Antibody substitutions against Topoisomerase I damage affected protein 2

A helical lysine, beside a second lysine and one turn from a glutamate, marks the site on Topoisomerase I damage affected protein 2 from Harpellales. No assay was run, so every structure and every effect on binding here is a model's prediction.

Target sequence, possibly a single domain: MEDQIYKYLKAAVELSVGDGVYRYNKVNEIEKNILEYSLKKISNLNTKQKIIITCTIIQKDDKGLQMATSIHWDQSTDGTIKYVHETNTMIILVAAYWL

Starting antibody Fv: VH: EVKLHQSGAELVNPGASVKISCKAPGYNFIGITMEWVKQRPGHGLEWIGEIDPFDGETNYNEKFKDKATFTADTSSNTAYMQLSSLTSDDSAVYYCAKYGFDYWGQGTTVTVSS VL: DIELTQSPSSMYASLGERVTITCKASQDIIFPVNWFQQKPGKSPKTLIYHASNLADGVPSRFSGSGSGQDYSLIISSLEFEDMGIYYCLQESASSATFGGGTKLELK

Predicted structure:
Amino acid sequence: MEDQIYKYLKAAVELSVGDGVYRYNKVNEIEKNILEYSLKKISNLNTKQKIIITCTIIQKDDKGLQMATSIHWDQSTDGTIKYVHETNTMIILVAAYWL
Amino acid sequence: EVKLHQSGAELVNPGASVKISCKAPGYNFIGITMEWVKQRPGHGLEWIGEIDPFDGETNYNEKFKDKATFTADTSSNTAYMQLSSLTSDDSAVYYCAKYGFDYWGQGTTVTVSS
Amino acid sequence: DIELTQSPSSMYASLGERVTITCKASQDIIFPVNWFQQKPGKSPKTLIYHASNLADGVPSRFSGSGSGQDYSLIISSLEFEDMGIYYCLQESASSATFGGGTKLELK
Repeated sequence: MEDQIYKYLKAAVELSVGDGVYRYNKVNEIEKNILEYSLKKISNLNTKQKIIITCTIIQKDDKGLQMATSIHWDQSTDGTIKYVHETNTMIILVAAYWL
Repeated sequence: EVKLHQSGAELVNPGASVKISCKAPGYNFIGITMEWVKQRPGHGLEWIGEIDPFDGETNYNEKFKDKATFTADTSSNTAYMQLSSLTSDDSAVYYCAKYGFDYWGQGTTVTVSS
Repeated sequence: DIELTQSPSSMYASLGERVTITCKASQDIIFPVNWFQQKPGKSPKTLIYHASNLADGVPSRFSGSGSGQDYSLIISSLEFEDMGIYYCLQESASSATFGGGTKLELK
């Protein structure tokens, strides 16, 4: 299950990233496309759990980014996975959560 | 004004097949799941099914499962729908659309001669 | 399978009137409906996505609302260019269903 979710997140980004250039007036469309593809594929794969998908796109700079997640509901079935994609000008982080 | 571009109108004989193409514009319009829709006069819009060009996965409306076949060519950003064993009931305008239906093709009119 | 029932199937309205078109799902839906306008000889055009979000380039006189099974498209002040057929759509991960359409004509 997790392996297939990771492949879907990766595919969503690769299909949506285009030329990989950060354009503030175009990143919303990239985010929308990533979220729509990911949600469609992952929800069809996992029909029993609640699914949250997040997409963060930042313009690349030298300052870095730190992101952490904590989940508490049912540790035996809950999970998370993320995919990070980097171009010359931007970083795209997509995360899936199932609770 | 970016649109999906569909192949031209078709006049075909009963029992024949027809293949409709749907080309997405450039790399700015991603090859996300392509939707296919039928419209007959007086019948509104009917969903035929969809294809994911990335992995070839398809979903068909059960009504059209034996009528329509989807393919895609990712190198040309083109999706195809083949309609087989044509009858007069297949005379309609056929649309492609991007998943989410925010971009539509111009429509392809198929006329099955009687 | 989810059925969508649009009401009315057709209607007449005058310029400047408030128009309401409804779409009722046969069960609660997770992905809220989209609304489309189709003018004669043209492909459908998105007006509202996810029940209430106005699509780019759509006049602000259009709005959408609803949740669960009951959804509405509202035109606050009808314009001549708003004549046409309106459809609602529900999508799932592996299927889609259109409403039967509402033909809007000038009185």

HC and LC denote the antibody's heavy and light chains, each numbered sequentially. Each design is compared with the parent sequence, the best so far. The starting Fv has no reliable pose on the target.

1. Is the HC Tyr99 to Asn design a stronger or weaker binder than the parent sequence? Prediction: weaker. CDR-H3 trades an aromatic ring for a small amide, but neither version docks reliably, so no contact explains the loss.

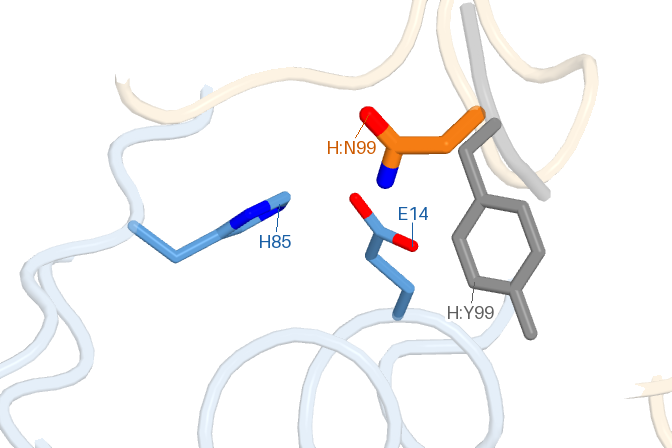
HC Tyr99 to Asn near target Glu14 and His85, with the parent overlaid on the new pose, the old side chain gray, the new orange and target residues blue. Dashes in these pictures mark polar contacts in a single prediction; a bond that most other predictions lack is treated as absent in the text.

2. Is complex formation favoured or disfavoured by HC Tyr27 to Ser? Prediction: disfavoured. The pose remains uncertain. The ring may help support CDR-H1, as aromatics here often do.

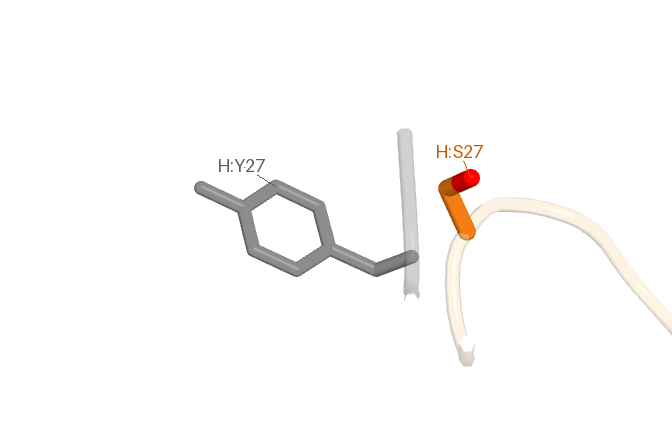
HC Tyr27 to Ser, parent overlaid, with no target residue close enough to draw.

3. Is HC Ile32 to Ser beneficial, detrimental or neutral? Prediction: detrimental. This CDR-H1 side chain becomes smaller and polar, with no dependable contacts before or after.

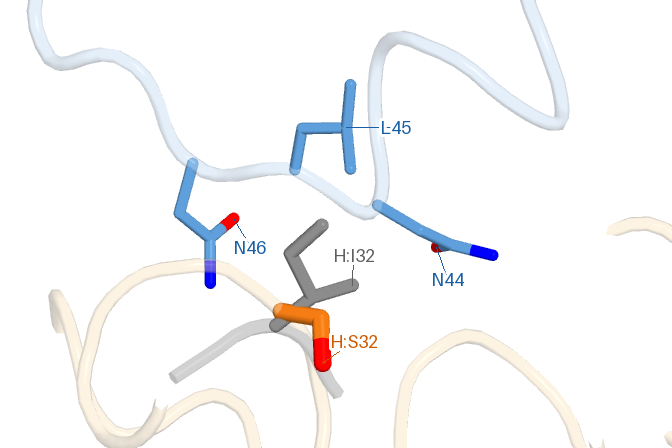
HC Ile32 to Ser, parent overlaid, near target Asn44, Leu45 and Asn46.

4. Does HC Glu57 to Arg raise, lower or preserve binding? Prediction: it lowers binding. A positive charge in CDR-H2 may suit a lysine-rich site poorly, though no settled pose confirms this.

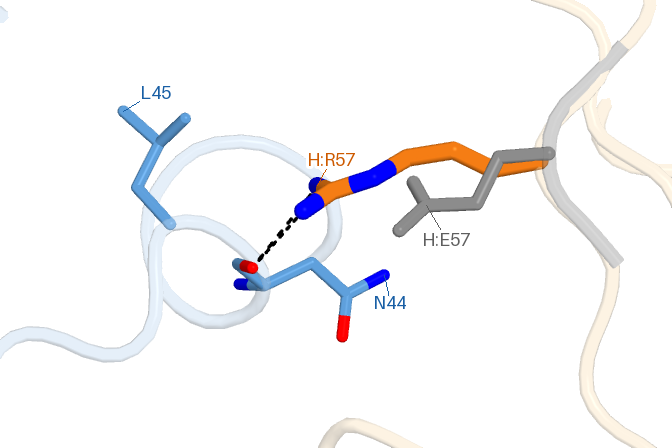
HC Glu57 to Arg, parent overlaid, near target Asn44 and Leu45.

5. Does HC Asp55 to Val make a stronger or weaker binder? Prediction: weaker. Docking is still unresolved, but losing another CDR-H2 acid could again reduce attraction to the target's lysines.

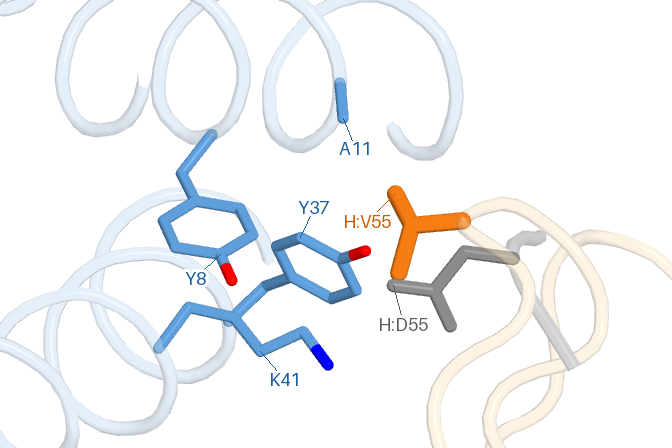
HC Asp55 to Val near target Tyr8, Ala11, Tyr37 and Lys41.

6. Does LC Ala93 to His favour or disfavour the complex? Prediction: it disfavours it. A ring may be too bulky at this point in CDR-L3, though neither pose is trustworthy.

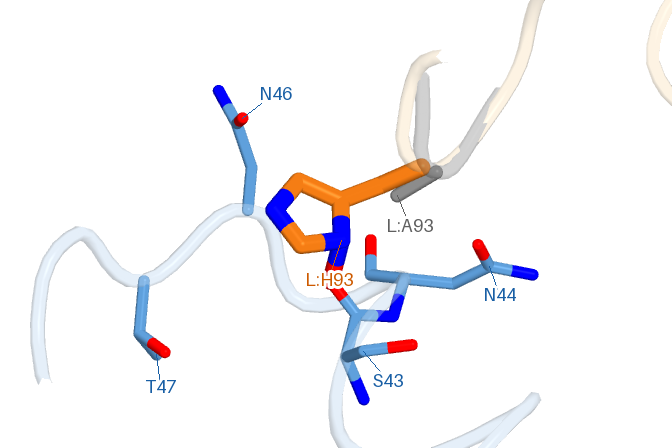
LC Ala93 to His, parent overlaid, near target Ser43, Asn44, Asn46 and Thr47.

7. Which label fits LC Ser92 to Gly: beneficial, detrimental or neutral? Prediction: beneficial. A credible pose appears, although Gly92 only grazes target Lys40. Glycine's backbone freedom may let CDR-L3 settle against the helix. This design becomes the parent sequence.

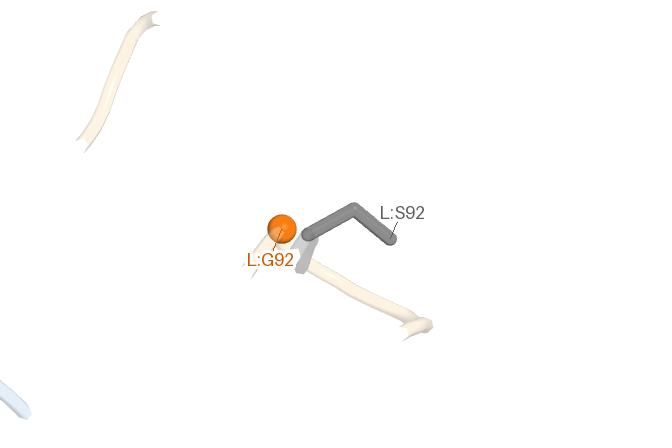
LC Ser92 to Gly, with no target residue close enough to draw.

8. Is binding raised, lowered or preserved by LC Ala93 to Ser? Prediction: preserved. Both residues hydrogen-bond through their backbone to target Lys40 and rest against target Asn44. The hydroxyl adds no evident contact, and Ala93 stays.

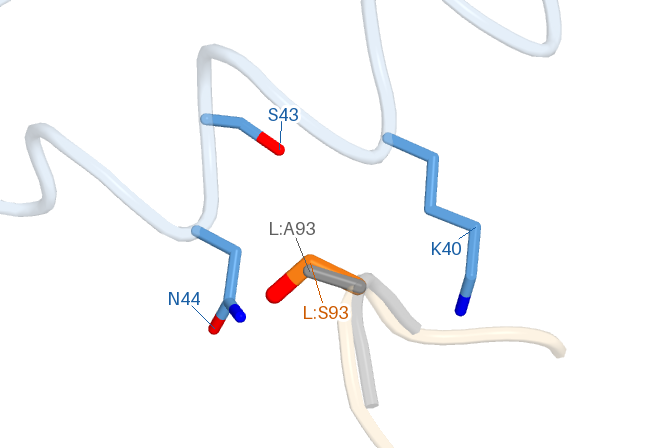
LC Ala93 to Ser beside target Lys40, Ser43 and Asn44.

9. Is a design combining HC Gly100 to Pro, LC Ile29 to Val and LC Ala93 to Ser stronger or weaker? Prediction: stronger. The pose shifts. In CDR-H3, Pro100 packs against target Glu36, which glycine only brushed. Ser93 exchanges the Lys40 bond for hydrogen bonds to the backbone of target Ser43 and Asn44, and leans on target Thr47. Position 29, in CDR-L1, makes no lasting contact either way.

LC Phe31 now meets target Ser43 and the LC Ser94 backbone bonds to target Asn44, while HC Glu57 lets go of Asn44 and both HC Asp102 and LC Tyr49 leave target Lys32. Proline may stiffen its loop usefully, but no single substitution can be credited. All three carry forward.

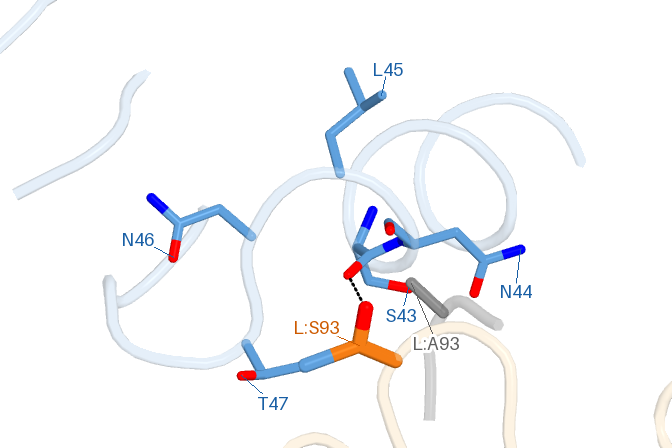
LC Ala93 to Ser, parent overlaid, near target Ser43, Asn44, Asn46 and Thr47.

10. Is complex formation favoured or disfavoured by HC Tyr99 to Ser? Prediction: strongly disfavoured. Tyrosine lies against target Glu36 and Lys40, probably covering their aliphatic stems. Serine is too short to do so, and the pose becomes unreliable.

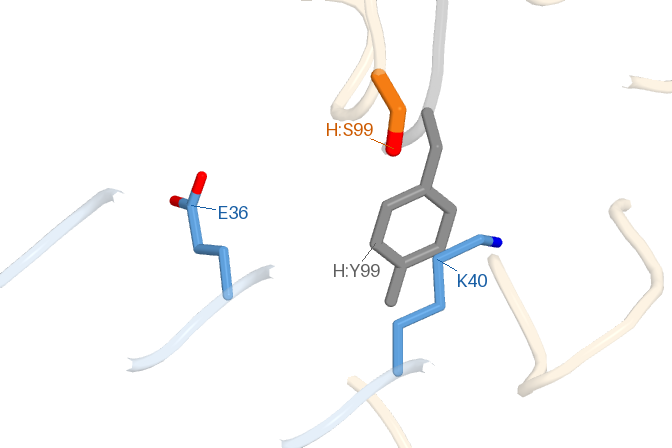
HC Tyr99 to Ser beside target Glu36 and Lys40.

11. Is HC Tyr99 to Trp beneficial, detrimental or neutral? Prediction: neutral. Tryptophan covers the same two target residues, suggesting that a broad ring is what matters. HC Glu50 gains a hydrogen bond to target Asn44 and HC Asp52 meets target Lys41, but HC Pro100 loses its packing on Glu36. Tyr99 stays.

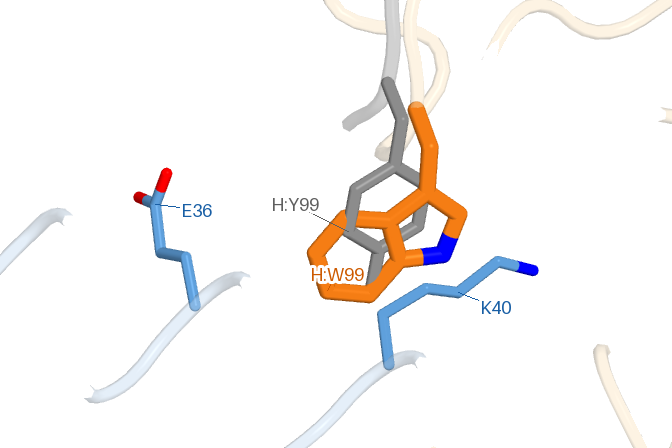
HC Tyr99 to Trp beside target Glu36 and Lys40.

12. Does HC Ile32 to His raise, lower or preserve binding? Prediction: it raises binding greatly. Isoleucine has no steady partner, whereas histidine lightly touches target Asn33 and Glu36. Such faint contact hardly explains the gain, but a polar ring plausibly suits these neighbours, with a reach that serine lacks. His32 joins the parent sequence.

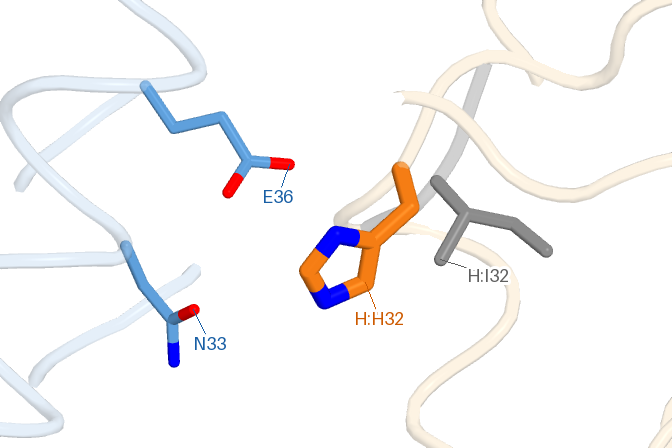
HC Ile32 to His beside target Asn33 and Glu36.

13. Is the HC Tyr99 to Ala design a stronger or weaker binder? Prediction: much weaker. A methyl group cannot replace the ring's packing on target Glu36 and Lys40, and docking becomes uncertain, as with serine.

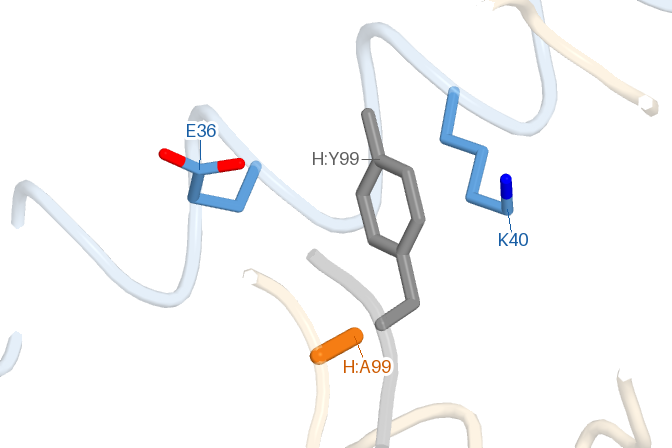
HC Tyr99 to Ala beside target Glu36 and Lys40.

14. Do LC Ser93 to Gly and LC Ser94 to Gly together favour or disfavour the complex? Prediction: they favour it. Position 93 gives up its bonds to the target backbone and its Thr47 packing, instead bonding through its own backbone to target Ser43 and Asn46. Position 94 keeps its backbone bond to target Asn44, and LC Glu91 gains a salt bridge with target Lys40. The trimmed loop may fit the helix end more closely. Both glycines are kept.

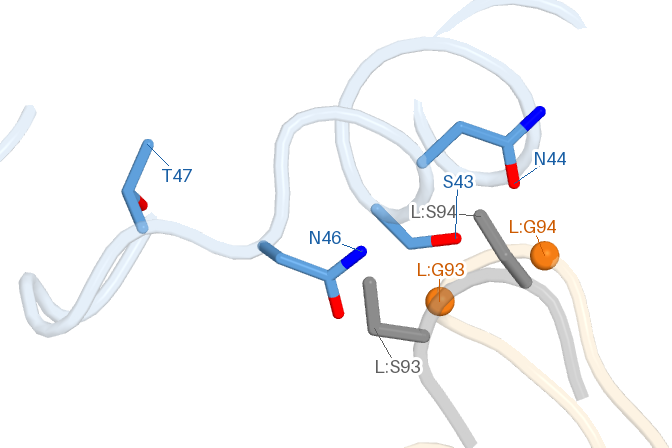
LC Ser93 to Gly and Ser94 to Gly beside target Ser43, Asn44, Asn46 and Thr47.

15. Which label fits HC Asp52 to Ala: beneficial, detrimental or neutral? Prediction: detrimental. This CDR-H2 aspartate hydrogen-bonds to target Tyr37, forms a salt bridge with target Lys41 and packs against both. Alanine, lacking the carboxylate, merely skims Lys41. LC Gly93 also loses its bond to target Asn46.

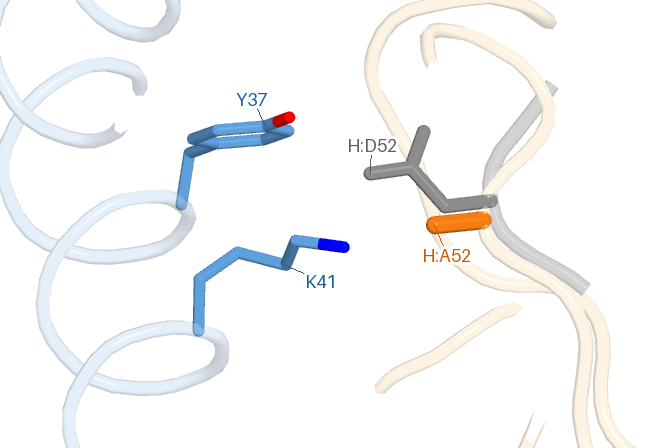
HC Asp52 to Ala beside target Tyr37 and Lys41.

16. Is binding raised, lowered or preserved by HC Ile30 to Leu? Prediction: preserved. Isoleucine in CDR-H1 packs against target Leu15. Leucine makes lighter contact, yet this hydrophobic spot seems to tolerate either shape. Ile30 stays.

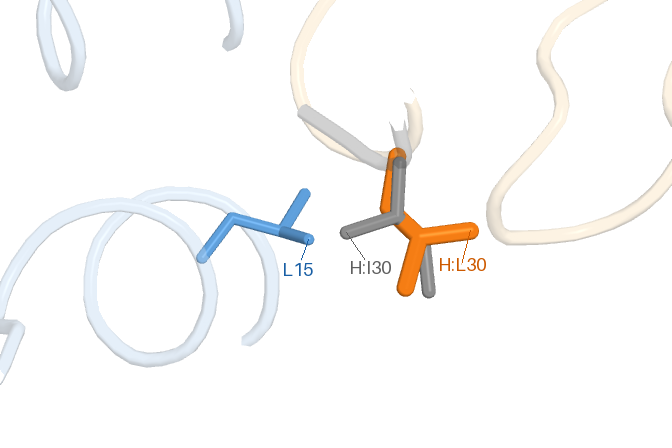
HC Ile30 to Leu beside target Leu15.

17. Is a design with HC Phe54 to Tyr, LC Gly93 to Ser and LC Gly94 to Asp stronger or weaker? Prediction: weaker. In CDR-H2, Tyr54 retains the packing on target Ala11 and Leu15 and adds a hydrogen bond to target Glu14, while HC Glu57 gains one to target Tyr8. Ser93 resumes its earlier contacts, and Asp94 keeps the backbone bond to target Asn44. However, the salt bridge from LC Glu91 to target Lys40 disappears. Restoring CDR-L3 side chains may outweigh the new bonds, though the three effects cannot be separated.

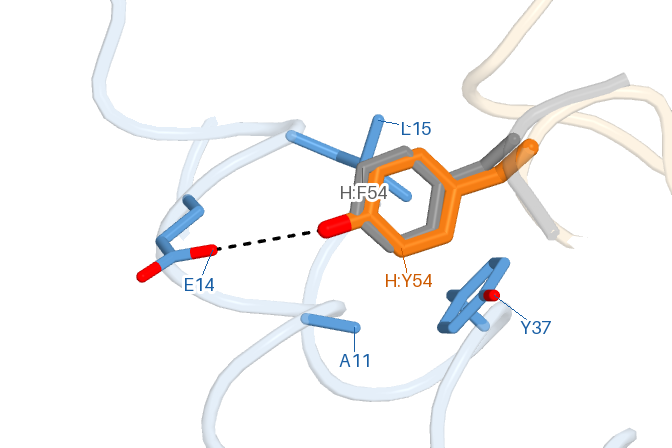
HC Phe54 to Tyr near target Ala11, Glu14, Leu15 and Tyr37.

18. Is complex formation favoured or disfavoured by HC His32 to Arg with HC Tyr99 to Arg? Prediction: strongly disfavoured. In the parent sequence, His32 now hydrogen-bonds to target Glu36, and Tyr99 covers Glu36 and Lys40. The new design docks differently: Arg32 rests on target His85 and bonds to the Glu86 backbone, while Arg99 packs on target Glu14 and Leu15, forming a salt bridge with Glu14. Two added positive charges may sit poorly near the target's lysines, but neither can be blamed alone.

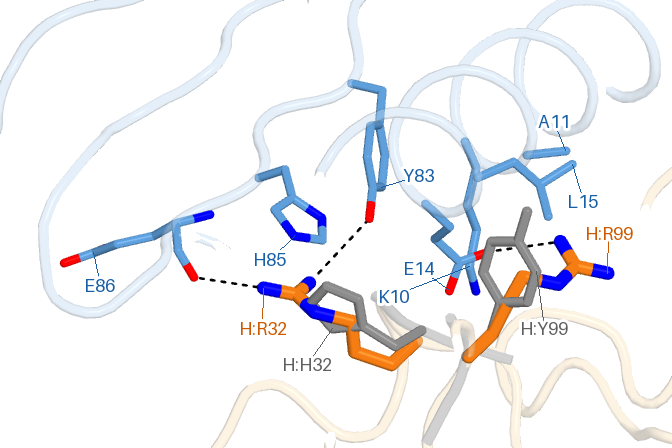
HC His32 to Arg and Tyr99 to Arg, parent overlaid, near target Glu14, Leu15, His85 and Glu86.

The best overall is design 14, with a confidently modelled interface and far better predicted binding than the start. It carries HC Ile32 to His and Gly100 to Pro, plus LC Ile29 to Val and glycines at LC 92, 93 and 94.

Final sequence: VH: EVKLHQSGAELVNPGASVKISCKAPGYNFIGHTMEWVKQRPGHGLEWIGEIDPFDGETNYNEKFKDKATFTADTSSNTAYMQLSSLTSDDSAVYYCAKYPFDYWGQGTTVTVSS VL: DIELTQSPSSMYASLGERVTITCKASQDVIFPVNWFQQKPGKSPKTLIYHASNLADGVPSRFSGSGSGQDYSLIISSLEFEDMGIYYCLQEGGGSATFGGGTKLELK

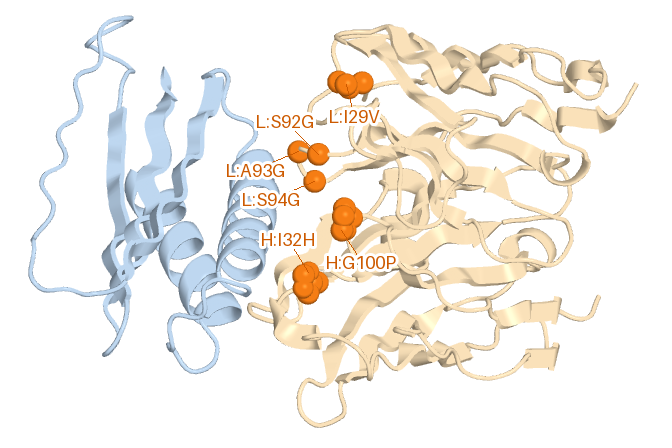
The final complex, with the target pale blue, the binder pale orange and side chains that differ from the start as orange spheres.

What does this target want from a binder? The predictions favour a large aromatic, Tyr or Trp, at HC 99 over target Glu36 and Lys40, with HC His32 and Pro100 also engaging Glu36. They favour acids facing the lysines: HC Glu50 and LC Glu91 for target Lys40, and HC Asp52, Asp55 and Glu57 for target Lys41.

Hydrophobic side chains suit the edges, with HC Ile30 and Phe54 on target Leu15 and LC Phe31 on target Leu39 and Ser43. HC Asn28 adds a bond to the Leu15 backbone. A glycine-rich CDR-L3 offers its own backbone to target Ser43, Asn44 and Asn46.

The predictions weigh against small residues at HC 99, losing the CDR-H2 acids or HC Tyr27, paired arginines at HC 32 and 99, and probably bulk at LC 93.